Mutants of a minibinder against a resolvase/invertase-type recombinase

The target is a resolvase/invertase-type recombinase catalytic domain-containing protein from Roseobacteraceae.

Target sequence: MSENRYGVISGMRNAEDRQVAIARLASEGIPTDRIFTTNPEEPNAPPVWLYSMSANSELIAPSLSALNLSTQGIAATVEAARELGIQIRCLDEAFDSRNDWQSQIDTLLTALNRLDRKGFSDRTKIALQEAKARGQRLGRKPSMTDLRKAVAIQMIEAGYKGTRIWKTLAVLEGPPISQSAYYLWQKTWLAERK

Starting binder sequence: EKLSVRIFKLGKNYLVVQIDRESGPEPLTQRVRLKDGREVVVVVREGRPRPIPPNLDPKLIEEILKKLDPEIAEFLRRAVAQ

Computed backbone of the complex, before any changes:
Amino acid sequence: MSENRYGVISGMRNAEDRQVAIARLASEGIPTDRIFTTNPEEPNAPPVWLYSMSANSELIAPSLSALNLSTQGIAATVEAARELGIQIRCLDEAFDSRNDWQSQIDTLLTALNRLDRKGFSDRTKIALQEAKARGQRLGRKPSMTDLRKAVAIQMIEAGYKGTRIWKTLAVLEGPPISQSAYYLWQKTWLAERK
Amino acid sequence: EKLSVRIFKLGKNYLVVQIDRESGPEPLTQRVRLKDGREVVVVVREGRPRPIPPNLDPKLIEEILKKLDPEIAEFLRRAVAQ
């Protein structure tokens, strides 16, 4: 074939949305047999099929959310594609990895924030922000803010499960907070009580 | 022919052994299972060969080689030797 162009809908869960996406990809010239549909094998990792694509291939998605099942997985897929020499184009966000990378990082951050109210994983957000800033990190705010601590303590004392507490903290003002960051704080706080 | 090999960990259960070659008609892929239960996907693709990282585990490579079809095994042997 004259072009190594492929589509992806792996991150889309809704069957009707998948059918619309297939039609959109067909209008871009991508036949159904060139559309990746399988879910990633591991959570928050790029899909295995990405590593089989030749360098200089183009991967076309209807939206960033079609790349993977999670915000972290989407970011990991974009980063892996860049390392592997694979170009990504996302139609809805007008994301195109062939363009200036600084502007594409900003587009990626904006789109992921819209798709996931919890924002990006702490690791992914930090890595993207450091690529922009290049400078020393001063005044970085911890994810367990004073408000989050106060709410968590009340919920612990009321007997709530840690997963419920973490989800409650995530909607409060503050940097994105991972489940592991919350449980590390909880473990430390419980140990200090005695 | 210039080749390179990279190993990627995808979570706890999958490894990708990617062999880049300068040119070739189509990617070659084989899945093998290690005795510890992990699945390894060995891929030969057209890409830009890069210097090989110095810390390839020779026992892992030997186990994979024993399970590969001869054509793909030869690519892996040549890539590791460079």

All structures and binding changes here are computed predictions, not experimental observations.

The first mutant changes the binder's glycine 11 to asparagine and arginine 45 to methionine. Its predicted interaction with the target suffers greatly, so the starting binder remains the template, the design on which mutations are made. Gly11 only grazes target Glu42, whereas Arg45 hydrogen-bonds to the target backbone at Met53 and Leu84 and rests against Ala55 and Leu84. Methionine's side chain cannot donate those bonds, a plausible cost, but the mutant has no reliable pose and either mutation could be responsible.

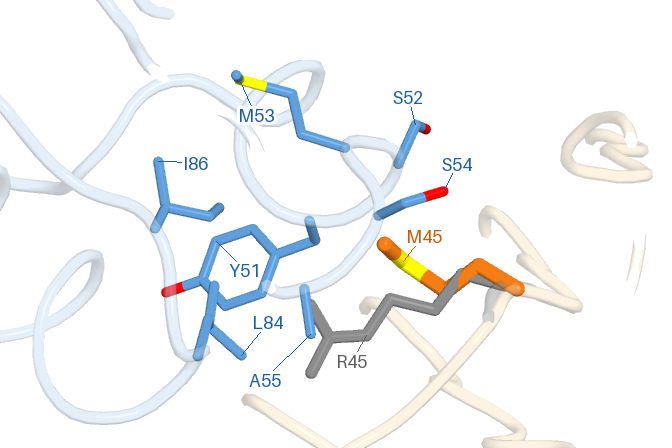
Arginine 45 to methionine, overlaid on the template's pose, with the old side chain gray, the new one orange and target residues, including Met53, Ala55 and Leu84, blue. Dashes in these pictures mark polar contacts in a single prediction; the text goes by what most predictions agree on, which may be fewer bonds.

Relative to the template, phenylalanine 8 to isoleucine weakens the predicted association. Phe8, on the binder's first strand, lies against Tyr51 in a target helix. The mutant cannot be placed with confidence, but isoleucine probably offers the tyrosine less than a broad aromatic ring does.

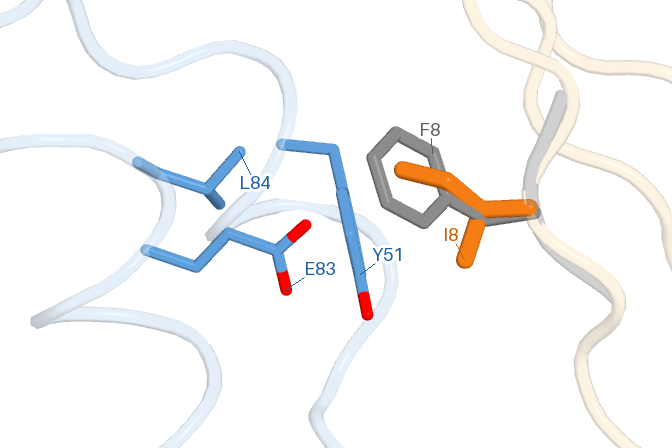
Phenylalanine 8 to isoleucine, overlaid near target Tyr51, Glu83 and Leu84.

If we mutate valine 41 to phenylalanine, we can expect tighter binding. Val41, on the binder's fourth strand, touches target Val48, and the ring keeps that contact while reaching Ser52. Elsewhere, binder Pro27 now meets target Ser52, and binder Val43 meets target Tyr51. The larger hydrophobic side chain seems to fill space along the target helix. This mutant becomes the template.

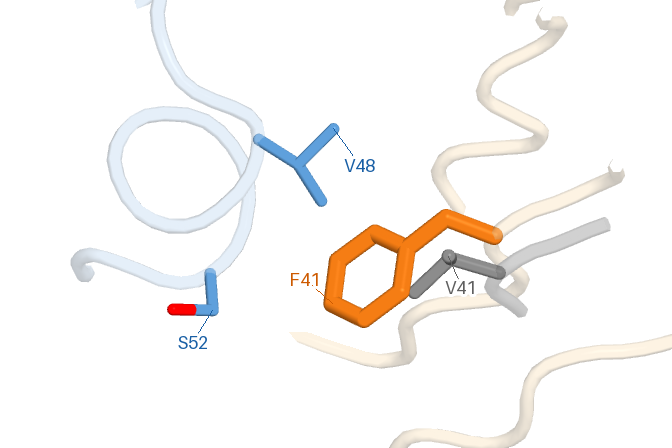
Valine 41 to phenylalanine, with target Val48 and Ser52.

With leucine 10 to lysine and valine 16 to tyrosine, the modelled interaction suffers severely. Both original side chains sit against target Tyr51, and Leu10 also touches target Ala45. No dependable pose emerges. A charge in this nonpolar patch, crowding by the new ring, or both could explain the loss.

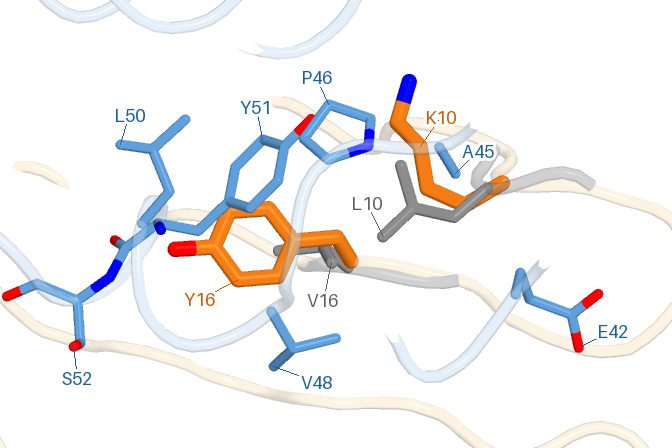
Leucine 10 to lysine and valine 16 to tyrosine, overlaid near target Ala45, Val48 and Tyr51.

Compared with the template, glycine 11 to serine strengthens the computed association. Where glycine hardly reaches target Glu42, serine nestles against it and forms a hydrogen bond. A small hydroxyl suits a carboxylate partner, and the gain apparently outweighs a lost salt bridge between binder Arg31 and target Glu41. Ser11 joins Phe41 in the template.

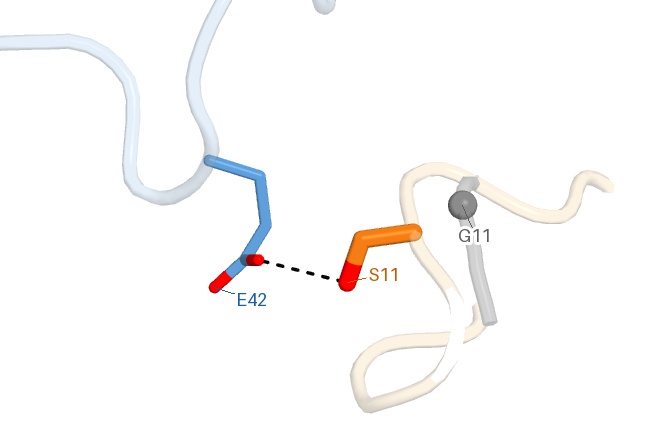
Glycine 11 to serine, with target Glu42.

If we change leucine 10 to phenylalanine, the prediction is much looser binding. Leu10 fits among target Glu42, Ala45 and Tyr51. The mutant's placement is uncertain, but a rigid ring may be too bulky for that space.

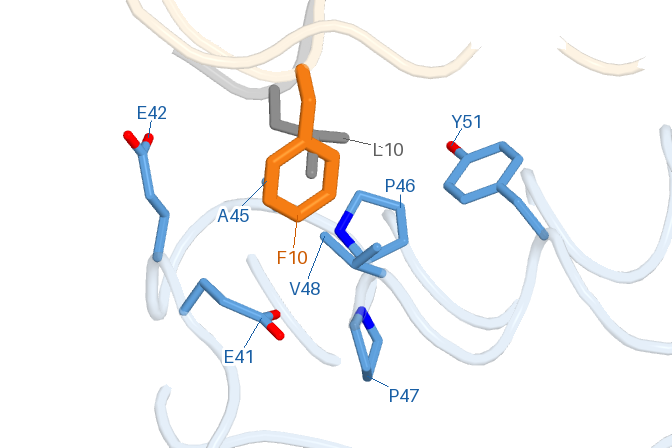
Leucine 10 to phenylalanine, with target Glu42, Ala45 and Tyr51.

The predicted interaction between the target and the tyrosine 14 to arginine mutant suffers. Tyr14, on the binder's second strand, covers target Glu41, Glu42 and Val48. Arginine keeps only Glu42, forming a salt bridge with it. Binder Leu10 also loses its packing with target Ala45, as does binder Ser11 with target Glu42. The charge pair evidently does not make up for the lost surface.

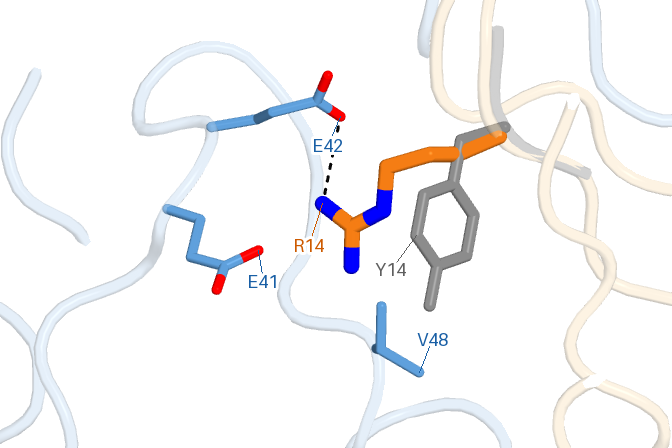
Tyrosine 14 to arginine, overlaid near target Glu41, Glu42 and Val48.

Against the template, glycine 47 to isoleucine greatly weakens the modelled association. Gly47 sits in a binder loop and just brushes target Ala55, and the mutant has no trustworthy pose, so contacts do not explain the result. The loop may need a backbone shape that glycine adopts more easily.

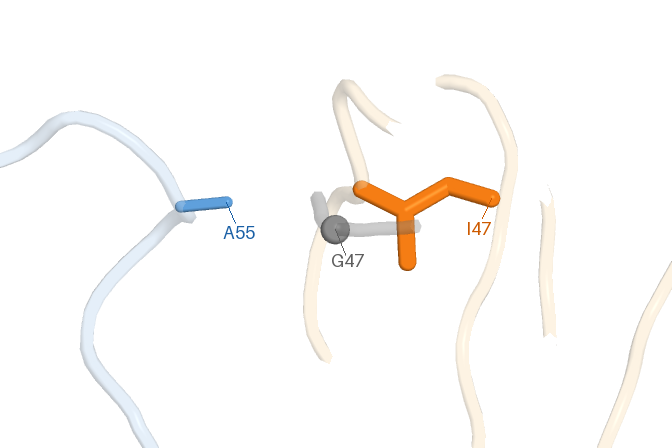
Glycine 47 to isoleucine, with target Ala55.

If we introduce phenylalanine 8 to arginine, we can expect looser binding. In the current template, Phe8 contacts target Tyr51 and Leu84. Arginine keeps Tyr51 but trades Leu84 for a salt bridge with target Glu83, and binder Arg31 regains its bridge to target Glu41. However, binder Gln18 loses its hydrogen bond to the target's Tyr51 backbone, while binder Val43 and Arg45 come away from target Ser52 and Ala55, respectively. As with isoleucine, the aromatic ring appears to be missed.

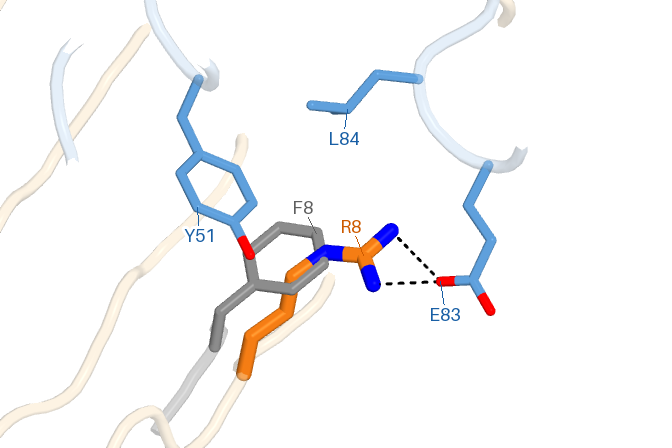
Phenylalanine 8 to arginine, with target Tyr51, Glu83 and Leu84.

With valine 43 to tyrosine, the computed interaction suffers heavily. Val43, on the binder's fourth strand, presses against target Tyr51 and Ser52. No convincing complex is found for the mutant, and the long ring may not fit where compact valine does.

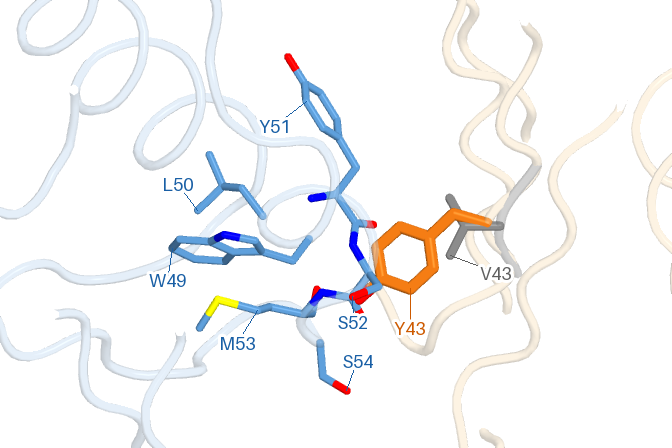
Valine 43 to tyrosine, overlaid near target Tyr51, Ser52 and Met53.

Relative to the template, valine 43 to isoleucine leaves the predicted association about the same. Isoleucine retains the contacts with target Tyr51 and Ser52. Binder Arg45 gains contact with target Ser52, and binder Arg50 bonds to the target's Glu83 backbone. These gains may be offset as binder Ser11 loses its hydrogen bond to target Glu42 and binder Tyr14 leaves target Val48. The template keeps valine.

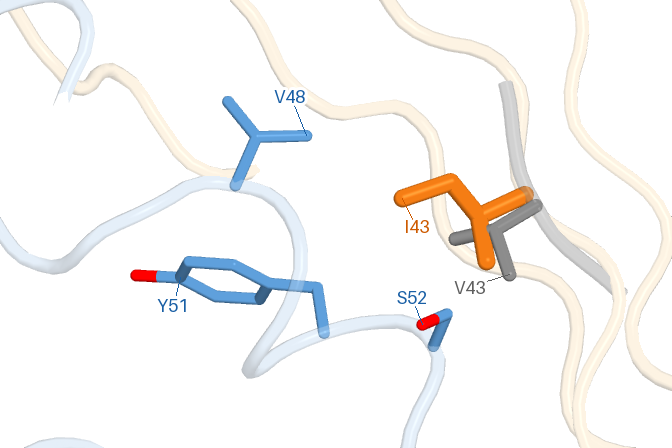
Valine 43 to isoleucine, with target Val48, Tyr51 and Ser52.

If we mutate valine 43 to leucine, modelled binding becomes far looser. No reliable pose shows what becomes of the contacts with target Tyr51 and Ser52. Leucine matches isoleucine in size, so shape is the likely issue: valine and isoleucine both branch next to the backbone, which suits a strand, while leucine and tyrosine carry their bulk farther out.

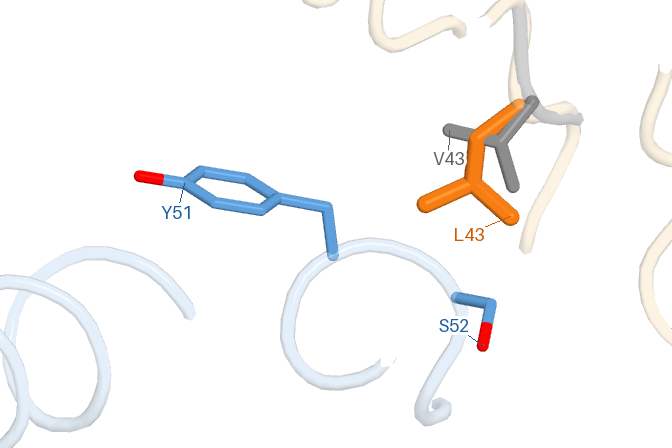
Valine 43 to leucine, overlaid near target Tyr51 and Ser52.

The predicted interaction between the target and the leucine 10 to tryptophan mutant suffers greatly. Leu10 is tucked against target Glu42, Ala45 and Tyr51, whereas the mutant cannot be placed securely. Together with the phenylalanine result, this suggests too little room for an aromatic ring.

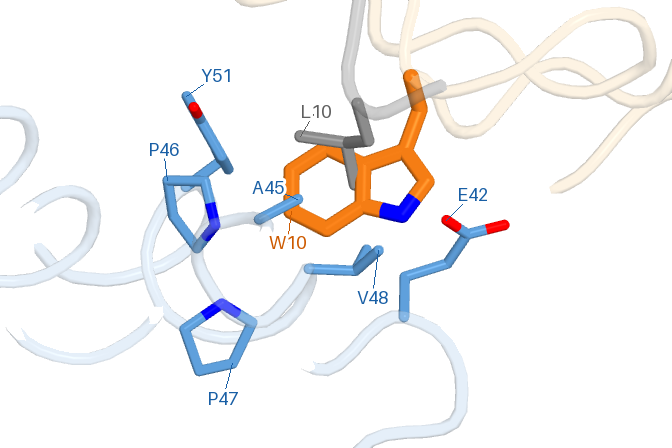
Leucine 10 to tryptophan, with target Glu42, Ala45 and Tyr51.

Compared with the template, phenylalanine 41 to aspartate plus glutamate 46 to valine sharply weakens the computed association, leaving the pose uncertain. Aspartate would put a charge where Phe41 meets the target's hydrophobic Val48. Binder Glu46 makes a backbone-to-backbone hydrogen bond with target Ala55, which valine could in principle keep. That makes aspartate the likelier cause, though neither mutation is tested alone.

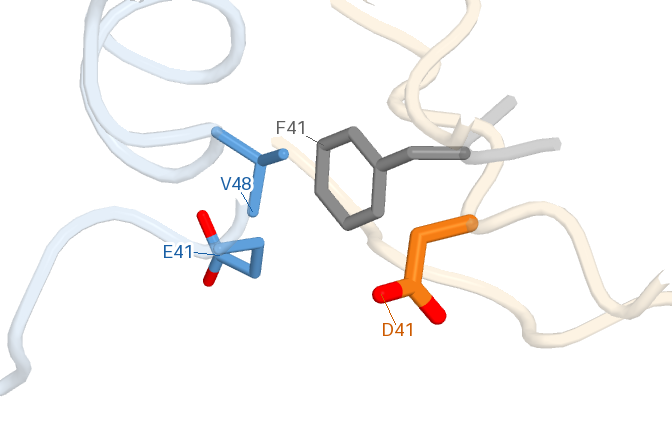
Phenylalanine 41 to aspartate, overlaid near target Glu41 and Val48.

If we combine leucine 10 to isoleucine with proline 27 to leucine, we can expect much looser binding. Leu10 contacts target Glu42, Ala45 and Tyr51, and Pro27 touches target Ser52 from a binder loop. Altered branching might spoil the first fit, or losing proline might loosen the loop. The mutant lacks a dependable pose, and the two effects cannot be separated.

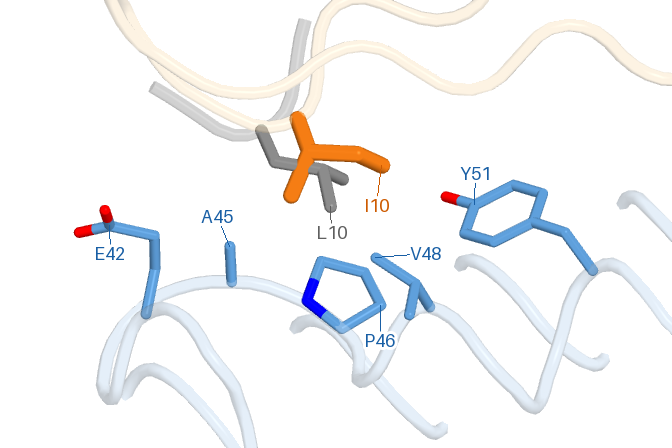
Leucine 10 to isoleucine, with target Glu42, Ala45 and Tyr51.

With glutamine 18 to valine and arginine 48 to aspartate, the predicted interaction benefits. On the binder's second strand, Gln18 hydrogen-bonds to the backbone of target Tyr51, and valine packs against that residue instead. In a binder loop, Arg48 only skims target Ala55, Leu84 and Gly85, and aspartate skims Ala55 alone. Binder Arg6 gains a hydrogen bond to the target's Glu83 backbone, while binder Tyr14 loses contact with target Glu41. More nonpolar surface around Tyr51 may help, but neither mutation can be credited alone. Both are carried forward.

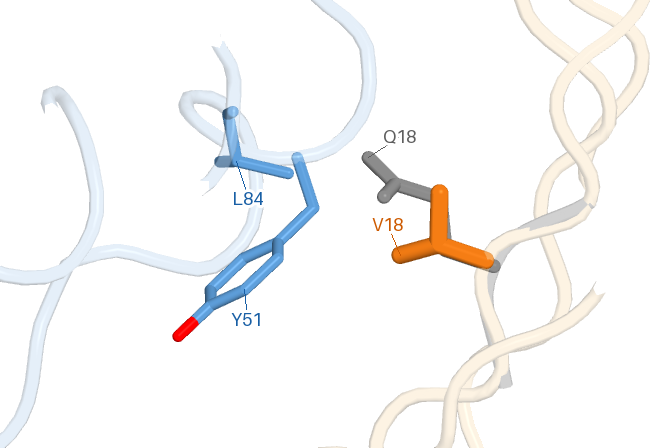
Glutamine 18 to valine, overlaid near target Tyr51 and Leu84.

The best design overall carries glycine 11 to serine, glutamine 18 to valine, valine 41 to phenylalanine and arginine 48 to aspartate. It is predicted to bind far better than the starting binder, with a confidently modelled interface.

Final binder sequence: EKLSVRIFKLSKNYLVVVIDRESGPEPLTQRVRLKDGREVFVVVREGDPRPIPPNLDPKLIEEILKKLDPEIAEFLRRAVAQ

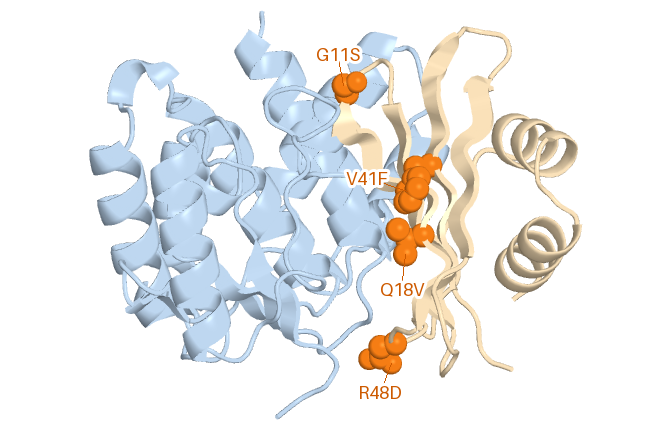
The whole final complex, with the target pale blue, the binder pale orange and side chains that differ from the start as orange spheres.

The predictions favor a closely fitted, largely nonpolar surface around target Tyr51, Val48 and Ser52. On the binder, that means aromatic rings at 8, 14 and 41, leucine at 10, and valine or isoleucine at 43. Binder Val16, Val18 and Pro27 complete the surface, though none is tested alone. Hydrogen bonds flank it: binder Ser11 pairs with target Glu42, while binder Arg6, Arg45 and the Glu46 backbone engage the target backbone at Glu83, at Met53 and Leu84, and at Ala55, respectively.

The predictions disfavor aromatic rings at binder position 10, leucine or tyrosine at 43, and isoleucine in place of Phe8 or Gly47. Despite the nearby target glutamates, they also favor keeping the rings at 8 and 14 over exchanging them for arginine salt bridges.